The target is a bacterial 3-hydroxylacyl-ACP dehydratase.

Target sequence: MEHFELQDLSQILPHRGDSILIDQIVEQRPDSILVSLIVGDSPWLCDAEGRVAPWVSMEYMAQAVAAFEGLMAAQAQQSQRPGFLVSVSGLVLPADPFQSGDRLWVSAQRKLGRPGLRVVAHYASLHRDDPRAGGALLAEGRFSVAIAQAEVKTKA

Starting binder sequence: QIGLNVEEYDEERKKIYKKARELEKELEGQDKKETNQKIARYLVESLGWSWFFFGEEALEELERRRRR

The two are predicted to dock like this:
């Protein structure tokens, strides 16, 4: 049985300032995380009408995966470790943009890997409303992450 | 001692997103789903190795890869 306290996102993500696009950890399970966010208005992502392109879904989902791994490391009393996105597959995106101020929800699930493997697959999904209440799927993908432990894809 | 500036690295990622928005404008008028998939592919190819870097160890690994 795990007991933990929610940590500030800058404590578990390498992103800073307005590069952190997810807002809060809503729920954590041993193999998954649910986060929520308010679509921001930062000029590097948002157009003059307050719209954020649908392909930004990839960043939302990637940050949820990173937050899950960072939270797990922190709860195991381990230092933060380098992580690399190796691949994304099965990517499905919505057609229409998001509006600044929209609330969105992101789920990320760690999938079983073999012992000793440095690459871990995650299934991630983006939803219009809380997926625990049946919120509709907007985007999804499989995100494979390499987490460094001296064995992360270092080439001679 | 070699270090990476997290803010500088973060700004490089933002530049890639700005280019993605420019590409989106160039594809204006095409099918929206096809455009979104093309840009997502561009992002995966451009950012794939850089989305998840944590702390000093991550920055050192990035620096090592750039020098190779």
């Amino acid at each position: 049985m795990e007991h933990f306290e929610l940590q500030d996102l800058s404590q578990i993500l390498p992103h800073r300032g307005d590069s952190i696009l997810i807002d809060q950890i809503v729920e954590q399970r041993p193999d998954s995380i649910l986060v929520s966010l308010i679509v921001g208005d930062s000029p590097w992502l948002c157009d003059a009408e307050g719209r954020v392109a649908p392909w930004v879904s990839m960043e939302y989902m990637a940050q949820a995966v990173a937050a899950f791994e960072g939270l797990m490391a922190a709860q195991a009393q381990q230092s933060q470790r380098p992580g690399f996105l190796v691949s994304v597959s099965g990517l499905v995106l919505p057609a229409d943009p998001f509006q600044s101020g929209d609330r969105l929800w992101v789920s990320a699930q760690r999938k079983l890997g073999r012992p000793g493997l440095r690459v871990v697959a995650h299934y991630a999904s983006l939803h219009r409303d809380d997926p625990r209440a049946g919120g509709a799927l907007l985007a999804e993908g499989r995100f494979s992450v390499a987490i460094a432990q001296a064995e992360v894809k270092t080439k001679a | 001692q070699i270090g990476l500036n997290v803010e500088e690295y973060d700004e490089e990622r933002k530049k890639i997103y700005k280019k993605a928005r420019e590409l989106e404008k160039e594809l204006e008028g095409q099918d929206k789903k096809e455009t979104n998939q093309k840009i997502a592919r561009y992002l995966v190819e451009s950012l794939g190795w850089s989305w998840f870097f944590f702390g000093e160890e991550a920055l050192e690994e990035l620096e090592r890869r750039r020098r190779r």

All structures and effects on binding described here were computed by a model, not measured.

The first variant changed the binder's arginine 13 to tryptophan, lysine 14 to valine, lysine 18 to arginine and arginine 65 to methionine. The model predicted a greatly weakened interface and could not place the binder reliably. In the starting design, which remained the baseline, Arg13 and Lys14 of the first helix formed salt bridges with the target's Glu59 and Asp18. Losing both was a plausible cause, although no single swap could be blamed.

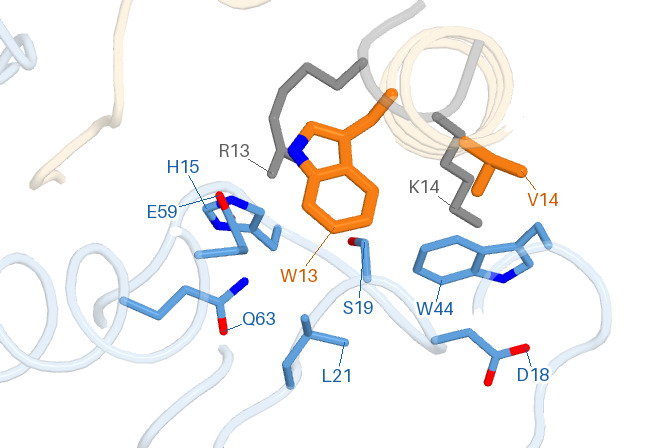
Arginine 13 to tryptophan and lysine 14 to valine, with old side chains in gray, new ones in orange and target residues, including Asp18, Trp44 and Glu59, in blue. Here and below, any dashes link polar atoms that lie close in one sampled model; only those that persist from model to model count as bonds in the text.

As a result of swapping only lysine 14 to methionine, predicted affinity decreased. Methionine still lay against the target's Trp44, as the lysine had, but could not pair with Asp18, and the binder shifted. The position appeared to need its positive charge as well as its hydrocarbon stem, so lysine stayed.

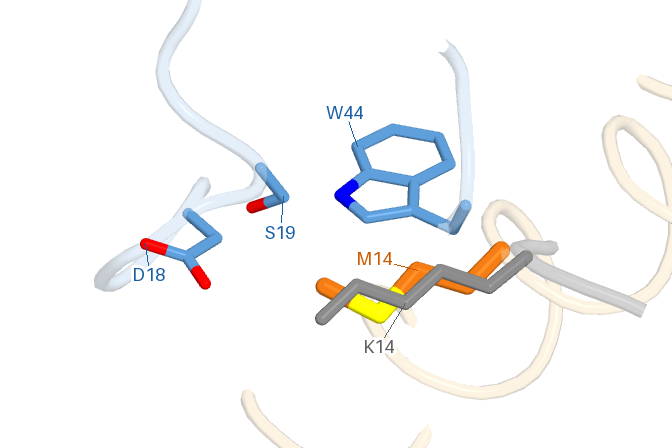
Lysine 14 to methionine, beside the target's Asp18, Ser19 and Trp44.

With lysine 18 changed to methionine, the binder was expected to bind about as well as the baseline. This lysine, one helical turn further along, also rested on the target's Trp44 but had no salt bridge to lose. Methionine kept the contact despite a shift in pose, suggesting that a flexible nonpolar chain sufficed. The swap was not retained.

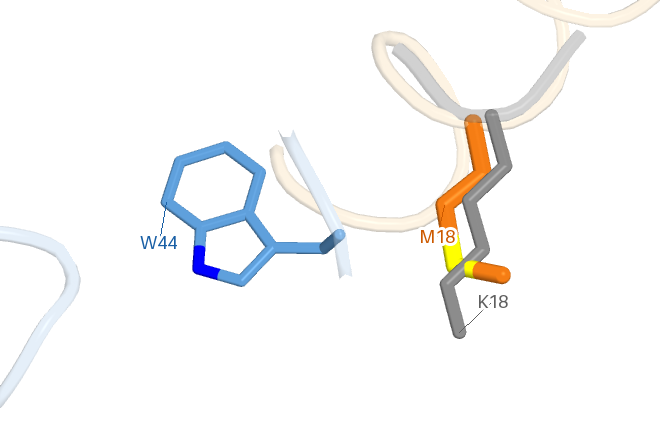
Lysine 18 to methionine, next to the target's Trp44.

Once phenylalanine 54 was changed to glycine, the modelled interaction was preserved at about the baseline level. The ring, in the loop between the binder's second and third helices, had touched the target's Leu13, Pro14, Gln80 and Arg81. Glycine made no lasting contact and the binder moved, so that packing seemed dispensable. The baseline was unchanged.

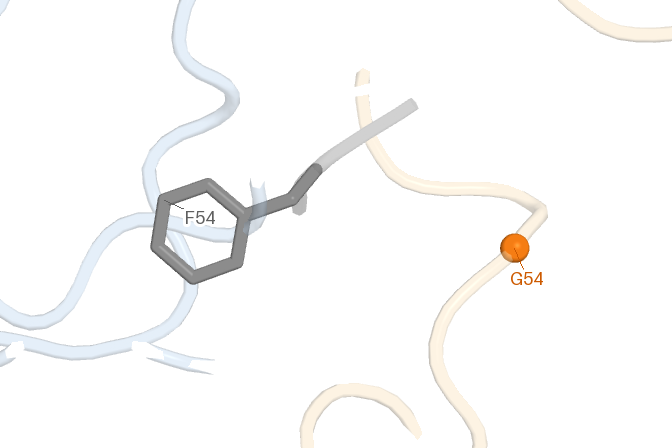
Phenylalanine 54 to glycine, with the old binder laid onto the new pose and no target residue near enough to draw.

Swapping phenylalanine 52 to glycine likely left complex formation unaffected, according to the prediction. This loop residue had lain against the target's Ala62, Val65, Ala66, Gly83, Phe84 and Val145, whereas glycine only grazed Pro14 and Gly83. The binder's Trp51 gained contact with the target's Ala66, perhaps compensating in part. The swap was not adopted here.

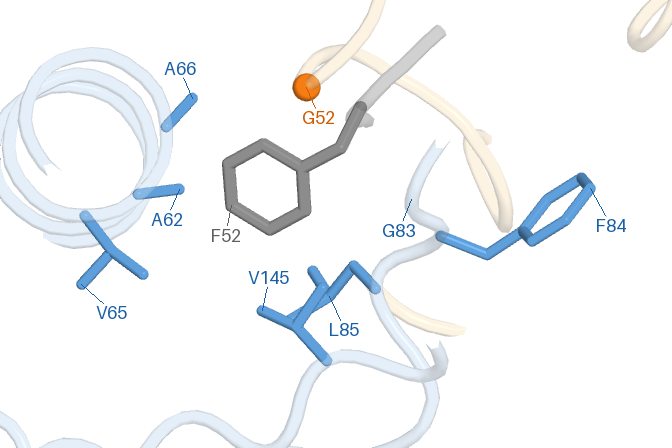
Phenylalanine 52 to glycine, among target residues including Ala62, Val65, Ala66, Phe84 and Val145.

The next variant combined glutamine 37 to tyrosine, alanine 40 to glycine, phenylalanine 54 to tyrosine and glutamate 61 to aspartate. The model predicted a weaker interface. The binder's Gln37 hydrogen bond to the backbone of target Leu91 disappeared, and the shorter Asp61 no longer reached target Phe84, while Tyr54 lay on the target's Gln80, Arg81 and Pro82. Glycine might also have destabilized the second helix. These effects could not be separated, and the baseline stood.

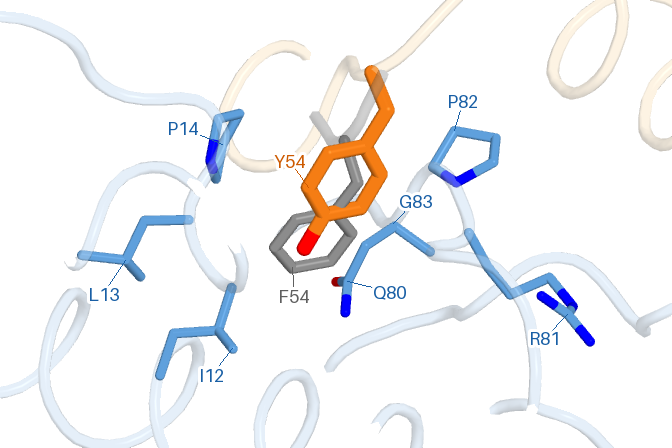
Phenylalanine 54 to tyrosine, near target residues including Pro14, Gln80, Arg81 and Pro82.

After the swap of aspartate 10 to glutamine, computed affinity held. The longer, neutral side chain in the first helix kept a hydrogen bond to the target's Ser19 and added one to the backbone of Arg16, while the binder's Arg21 lost its packing against target Leu45. The negative charge seemed unnecessary, but the new bond brought no net gain, and aspartate stayed.

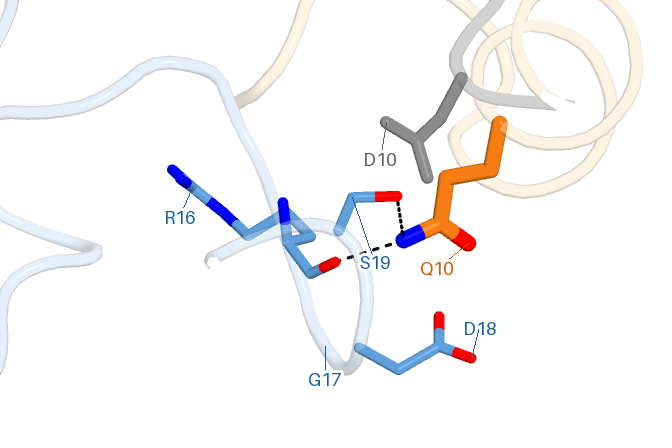
Aspartate 10 to glutamine, alongside the target's Arg16, Gly17, Asp18 and Ser19.

Changing phenylalanine 54 to valine gave a binder predicted to bind much like the baseline. The small, branched side chain gave up the ring's contacts and merely brushed the target's Pro82, Gly83 and Phe84. As with glycine, bulk here appeared to matter little, and the swap was set aside.

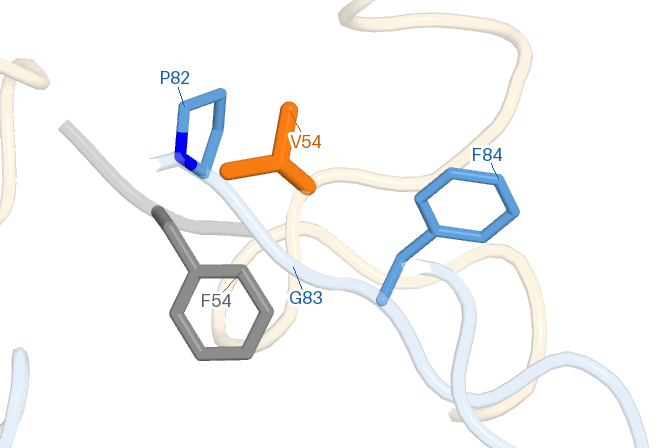
Phenylalanine 54 to valine, with the old binder laid onto the new pose, by the target's Pro82, Gly83 and Phe84.

Once phenylalanine 54 was swapped to methionine, the predicted interaction was again preserved. Of the ring's partners on the target, methionine kept only Pro14. Side chains of very different size and shape had now proved interchangeable, suggesting that this position did little anchoring in this pose. Phenylalanine remained.

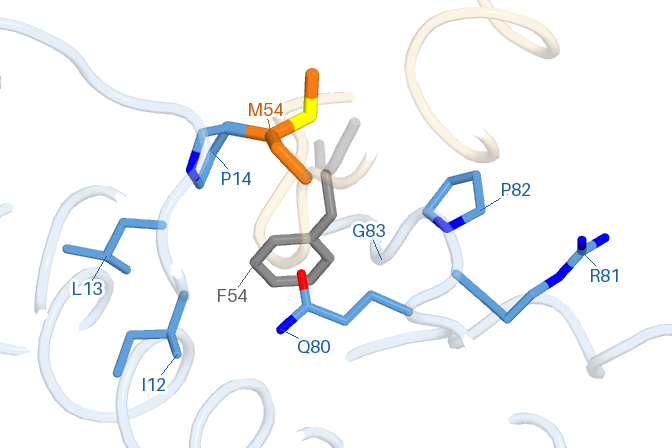
Phenylalanine 54 to methionine, near target residues including Leu13, Pro14, Gln80 and Arg81.

Swapping glutamate 24 to tryptophan was expected to leave complex formation about as favorable as before. Glutamate, in the first helix, had rested on the target's Trp55, and the larger indole also covered Ala53, Pro54 and Pro97 as the binder shifted. The contacts did not explain why the wider coverage brought no benefit, and the swap was not kept.

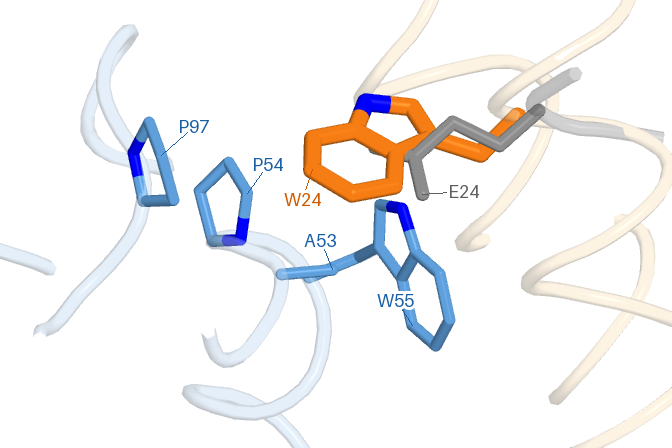
Glutamate 24 to tryptophan, beside the target's Ala53, Pro54, Trp55 and Pro97.

The model predicted that isoleucine 39 to methionine left the interface intact. From the binder's second helix, either side chain leaned on the target's Trp55. A nonpolar surface against that ring seemed to be enough, whether branched or straight, and the baseline stayed as it was.

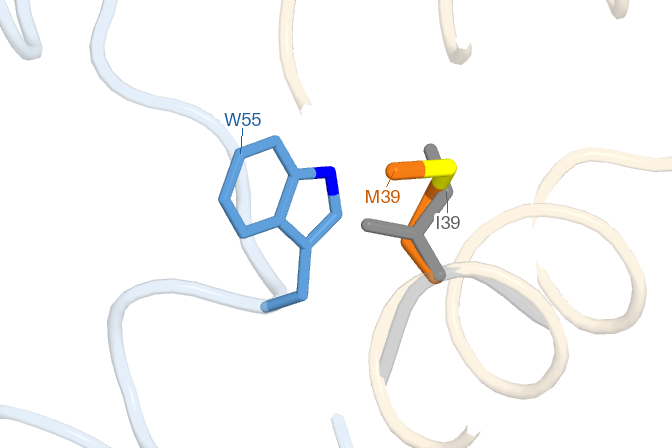
Isoleucine 39 to methionine, next to the target's Trp55.

As a result of swapping tyrosine 17 to phenylalanine, predicted affinity increased. This ring projected from the first helix toward the target's Trp44, Leu45, Trp55 and Glu59. Phenylalanine kept all that packing in a shifted pose, although it lost the hydrogen bond to Glu59. Burying a hydroxyl means stripping away its water, and in this largely nonpolar site the bond may not have repaid that cost. The variant became the baseline.

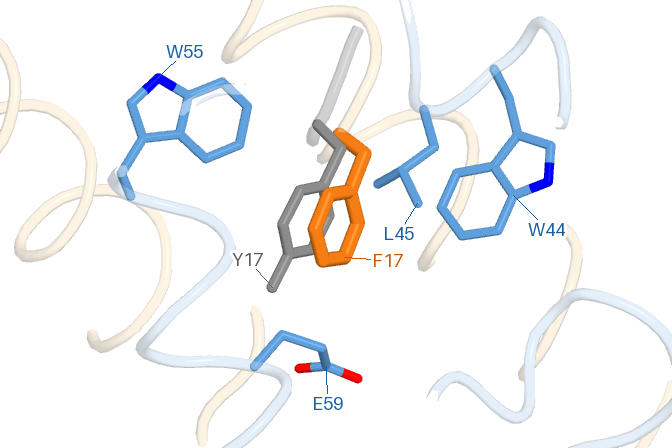
Tyrosine 17 to phenylalanine, among the target's Trp44, Leu45, Trp55 and Glu59.

With lysine 32 changed to phenylalanine, alanine 40 to glutamine, valine 44 to alanine and leucine 62 to methionine, the binder was predicted to bind far worse. No reliable pose emerged. In the baseline, Lys32 paired with the target's Asp96, Val44 lay against its Met58 and Val88, and Ala40 sat close to its Trp55, Met58, Leu91 and Leu93. A lost charge pair, reduced packing or a polar group crowding a nonpolar patch could each have contributed. None of the swaps was kept.

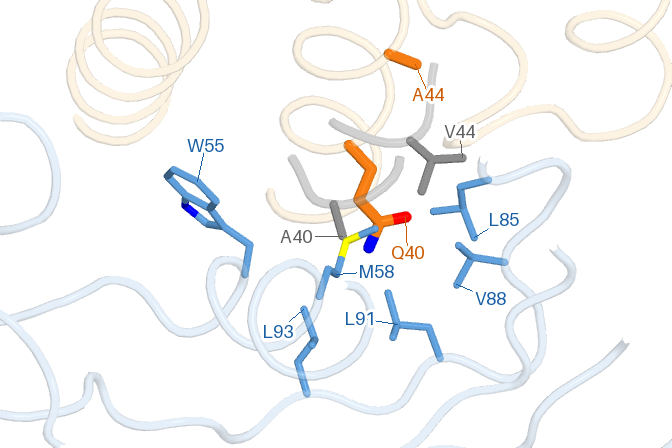
Alanine 40 to glutamine and valine 44 to alanine, near target residues including Trp55, Met58, Val88 and Leu91.

Once aspartate 10 was changed to serine, arginine 13 to lysine, isoleucine 39 to valine and phenylalanine 52 to glycine, the modelled interaction was strengthened. Ser10 gave up the hydrogen bond to the target's Ser19, but Lys13 kept the salt bridge to its Glu59 and Val39 still met its Trp55. In a shifted pose, Gly52 formed a main-chain hydrogen bond with Val88 in a target strand, while the binder's Trp49 gained contact with target Met58 and its Phe17 with target Val56.

Glycine's flexibility may have helped the loop settle along the strand. Yet that swap alone had made no difference in the starting design, so the gain could only be credited to the combination. All four swaps entered the baseline.

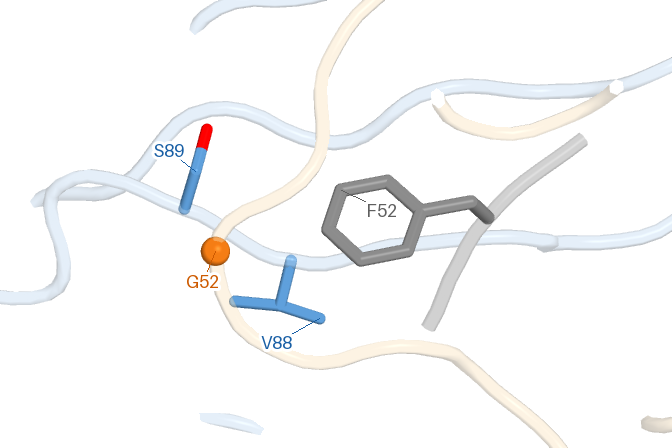
Phenylalanine 52 to glycine, with the old binder laid onto the new pose, beside the target's Val88 and Ser89.

Swapping valine 6 to serine likely disfavored complex formation, according to the model. Valine, early in the first helix, had packed against the target's Pro14 and His15. Serine instead hydrogen-bonded to the backbone of Pro14 and touched Arg16. The binder shifted, gaining other hydrogen bonds nearby, but its distant Trp49 lost contacts with the target's Leu85 and Val86. Nonpolar packing at position 6 may therefore have steadied the whole pose, and valine was retained.

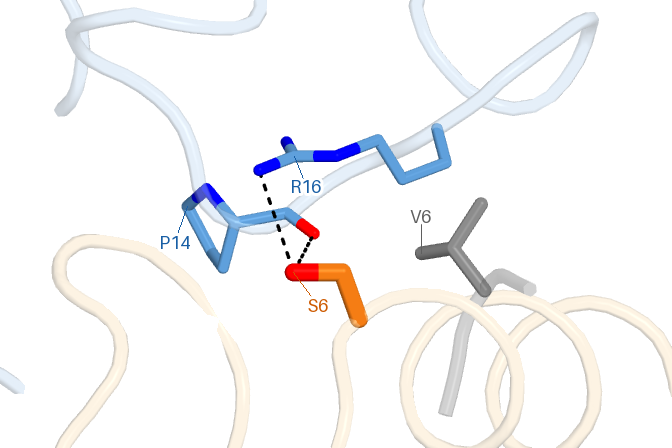
Valine 6 to serine, with the old binder laid onto the new pose, near the target's Pro14 and Arg16.

Another variant changed arginine 21 to lysine, glutamate 24 to valine, glutamate 56 to glutamine and alanine 58 to phenylalanine. The model predicted a much weaker interface, with no dependable pose. The binder's Arg21 had hydrogen-bonded to the backbone of the target's Pro43, Trp44 and Cys46, a network that lysine's single amino group would struggle to reproduce. Its Glu24 had bonded to target Trp55 and its Glu56 had paired with target Arg118, while a ring at position 58 might have crowded the target's strands. The cause remained unresolved, and the baseline stood.

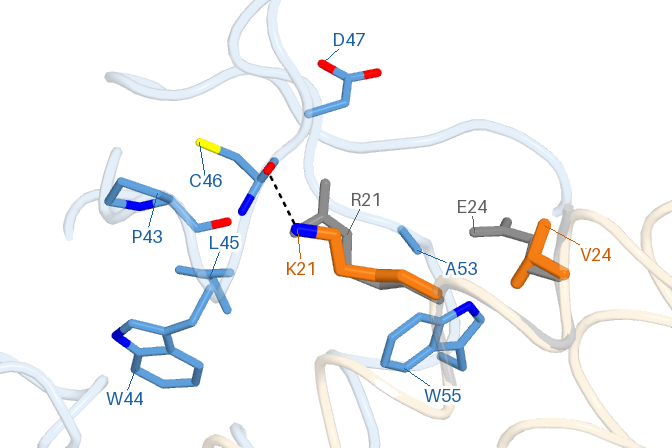
Arginine 21 to lysine and glutamate 24 to valine, by target residues including Pro43, Trp44, Cys46 and Trp55.

As a result of swapping tryptophan 49 to phenylalanine, computed affinity fell. This loop tryptophan had nestled among the target's Met58, Ala62, Leu85, Val86 and Val88 and hydrogen-bonded to the backbone of Leu85. Phenylalanine, smaller and lacking a ring NH, only skimmed Gly83, Phe84 and Leu85. The pose shifted, and the binder's Ser50 lost its bonds to target Val86. The indole apparently both filled the site and held the loop in place, so it stayed.

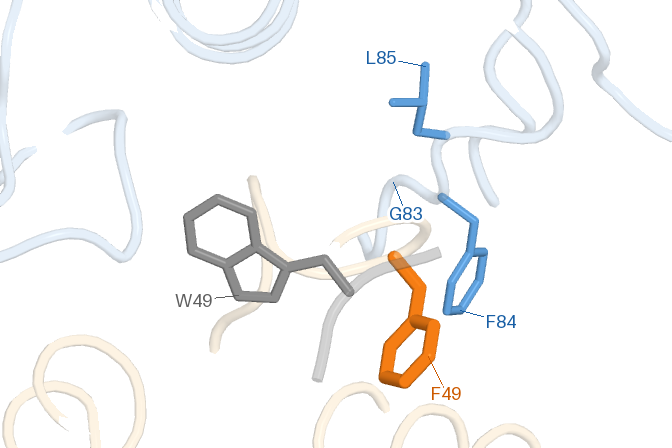
Tryptophan 49 to phenylalanine, with the old binder laid onto the new pose, near the target's Gly83, Phe84 and Leu85.

The best design overall thus carried Ser10, Lys13, Phe17, Val39 and Gly52. It was predicted to bind far better than the starting design, with a confidently modelled interface.

Final binder sequence: QIGLNVEEYSEEKKKIFKKARELEKELEGQDKKETNQKVARYLVESLGWSWGFFGEEALEELERRRRR

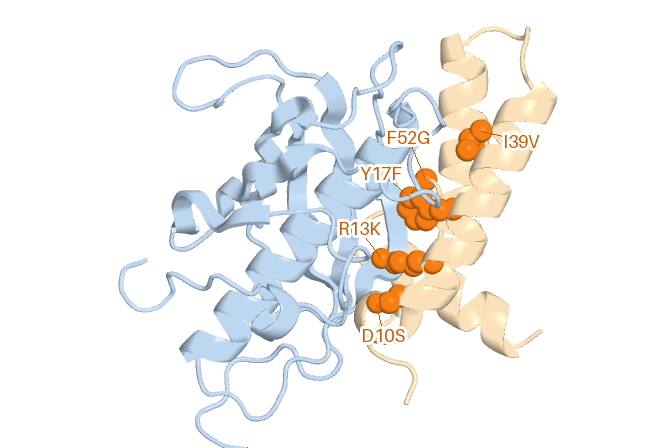
The whole final complex, with the target in pale blue, the binder in pale orange and side chains that differ from the start as orange spheres.

The predictions favored a binder that covered the target's Trp44, Leu45 and Trp55 with nonpolar surface, using phenylalanine rather than tyrosine at position 17 and an aliphatic side chain at 39. Beside this patch, they favored a positive charge at binder position 14 for the target's Asp18 and nonpolar packing at 6 for its Pro14. The best design also kept a positive residue at 13 for target Glu59, Arg21 for the backbone around target Trp44, Val44 for target Met58 and Val88, and Glu56 for target Arg118, although these were changed only alongside other swaps.

In the binder's loop, the predictions favored tryptophan at 49, with Ser50 and Gly52 bonding to the target's main chain at Val86 and Val88. Binder positions 10, 18, 24 and 54 tolerated the single swaps tried, though only in the starting design, and extra bulk at 24 earned nothing. The changes to avoid were neutralizing Lys14, replacing Val6 with a small polar residue, shrinking Trp49 and disturbing several salt bridges or hydrogen bonds at once.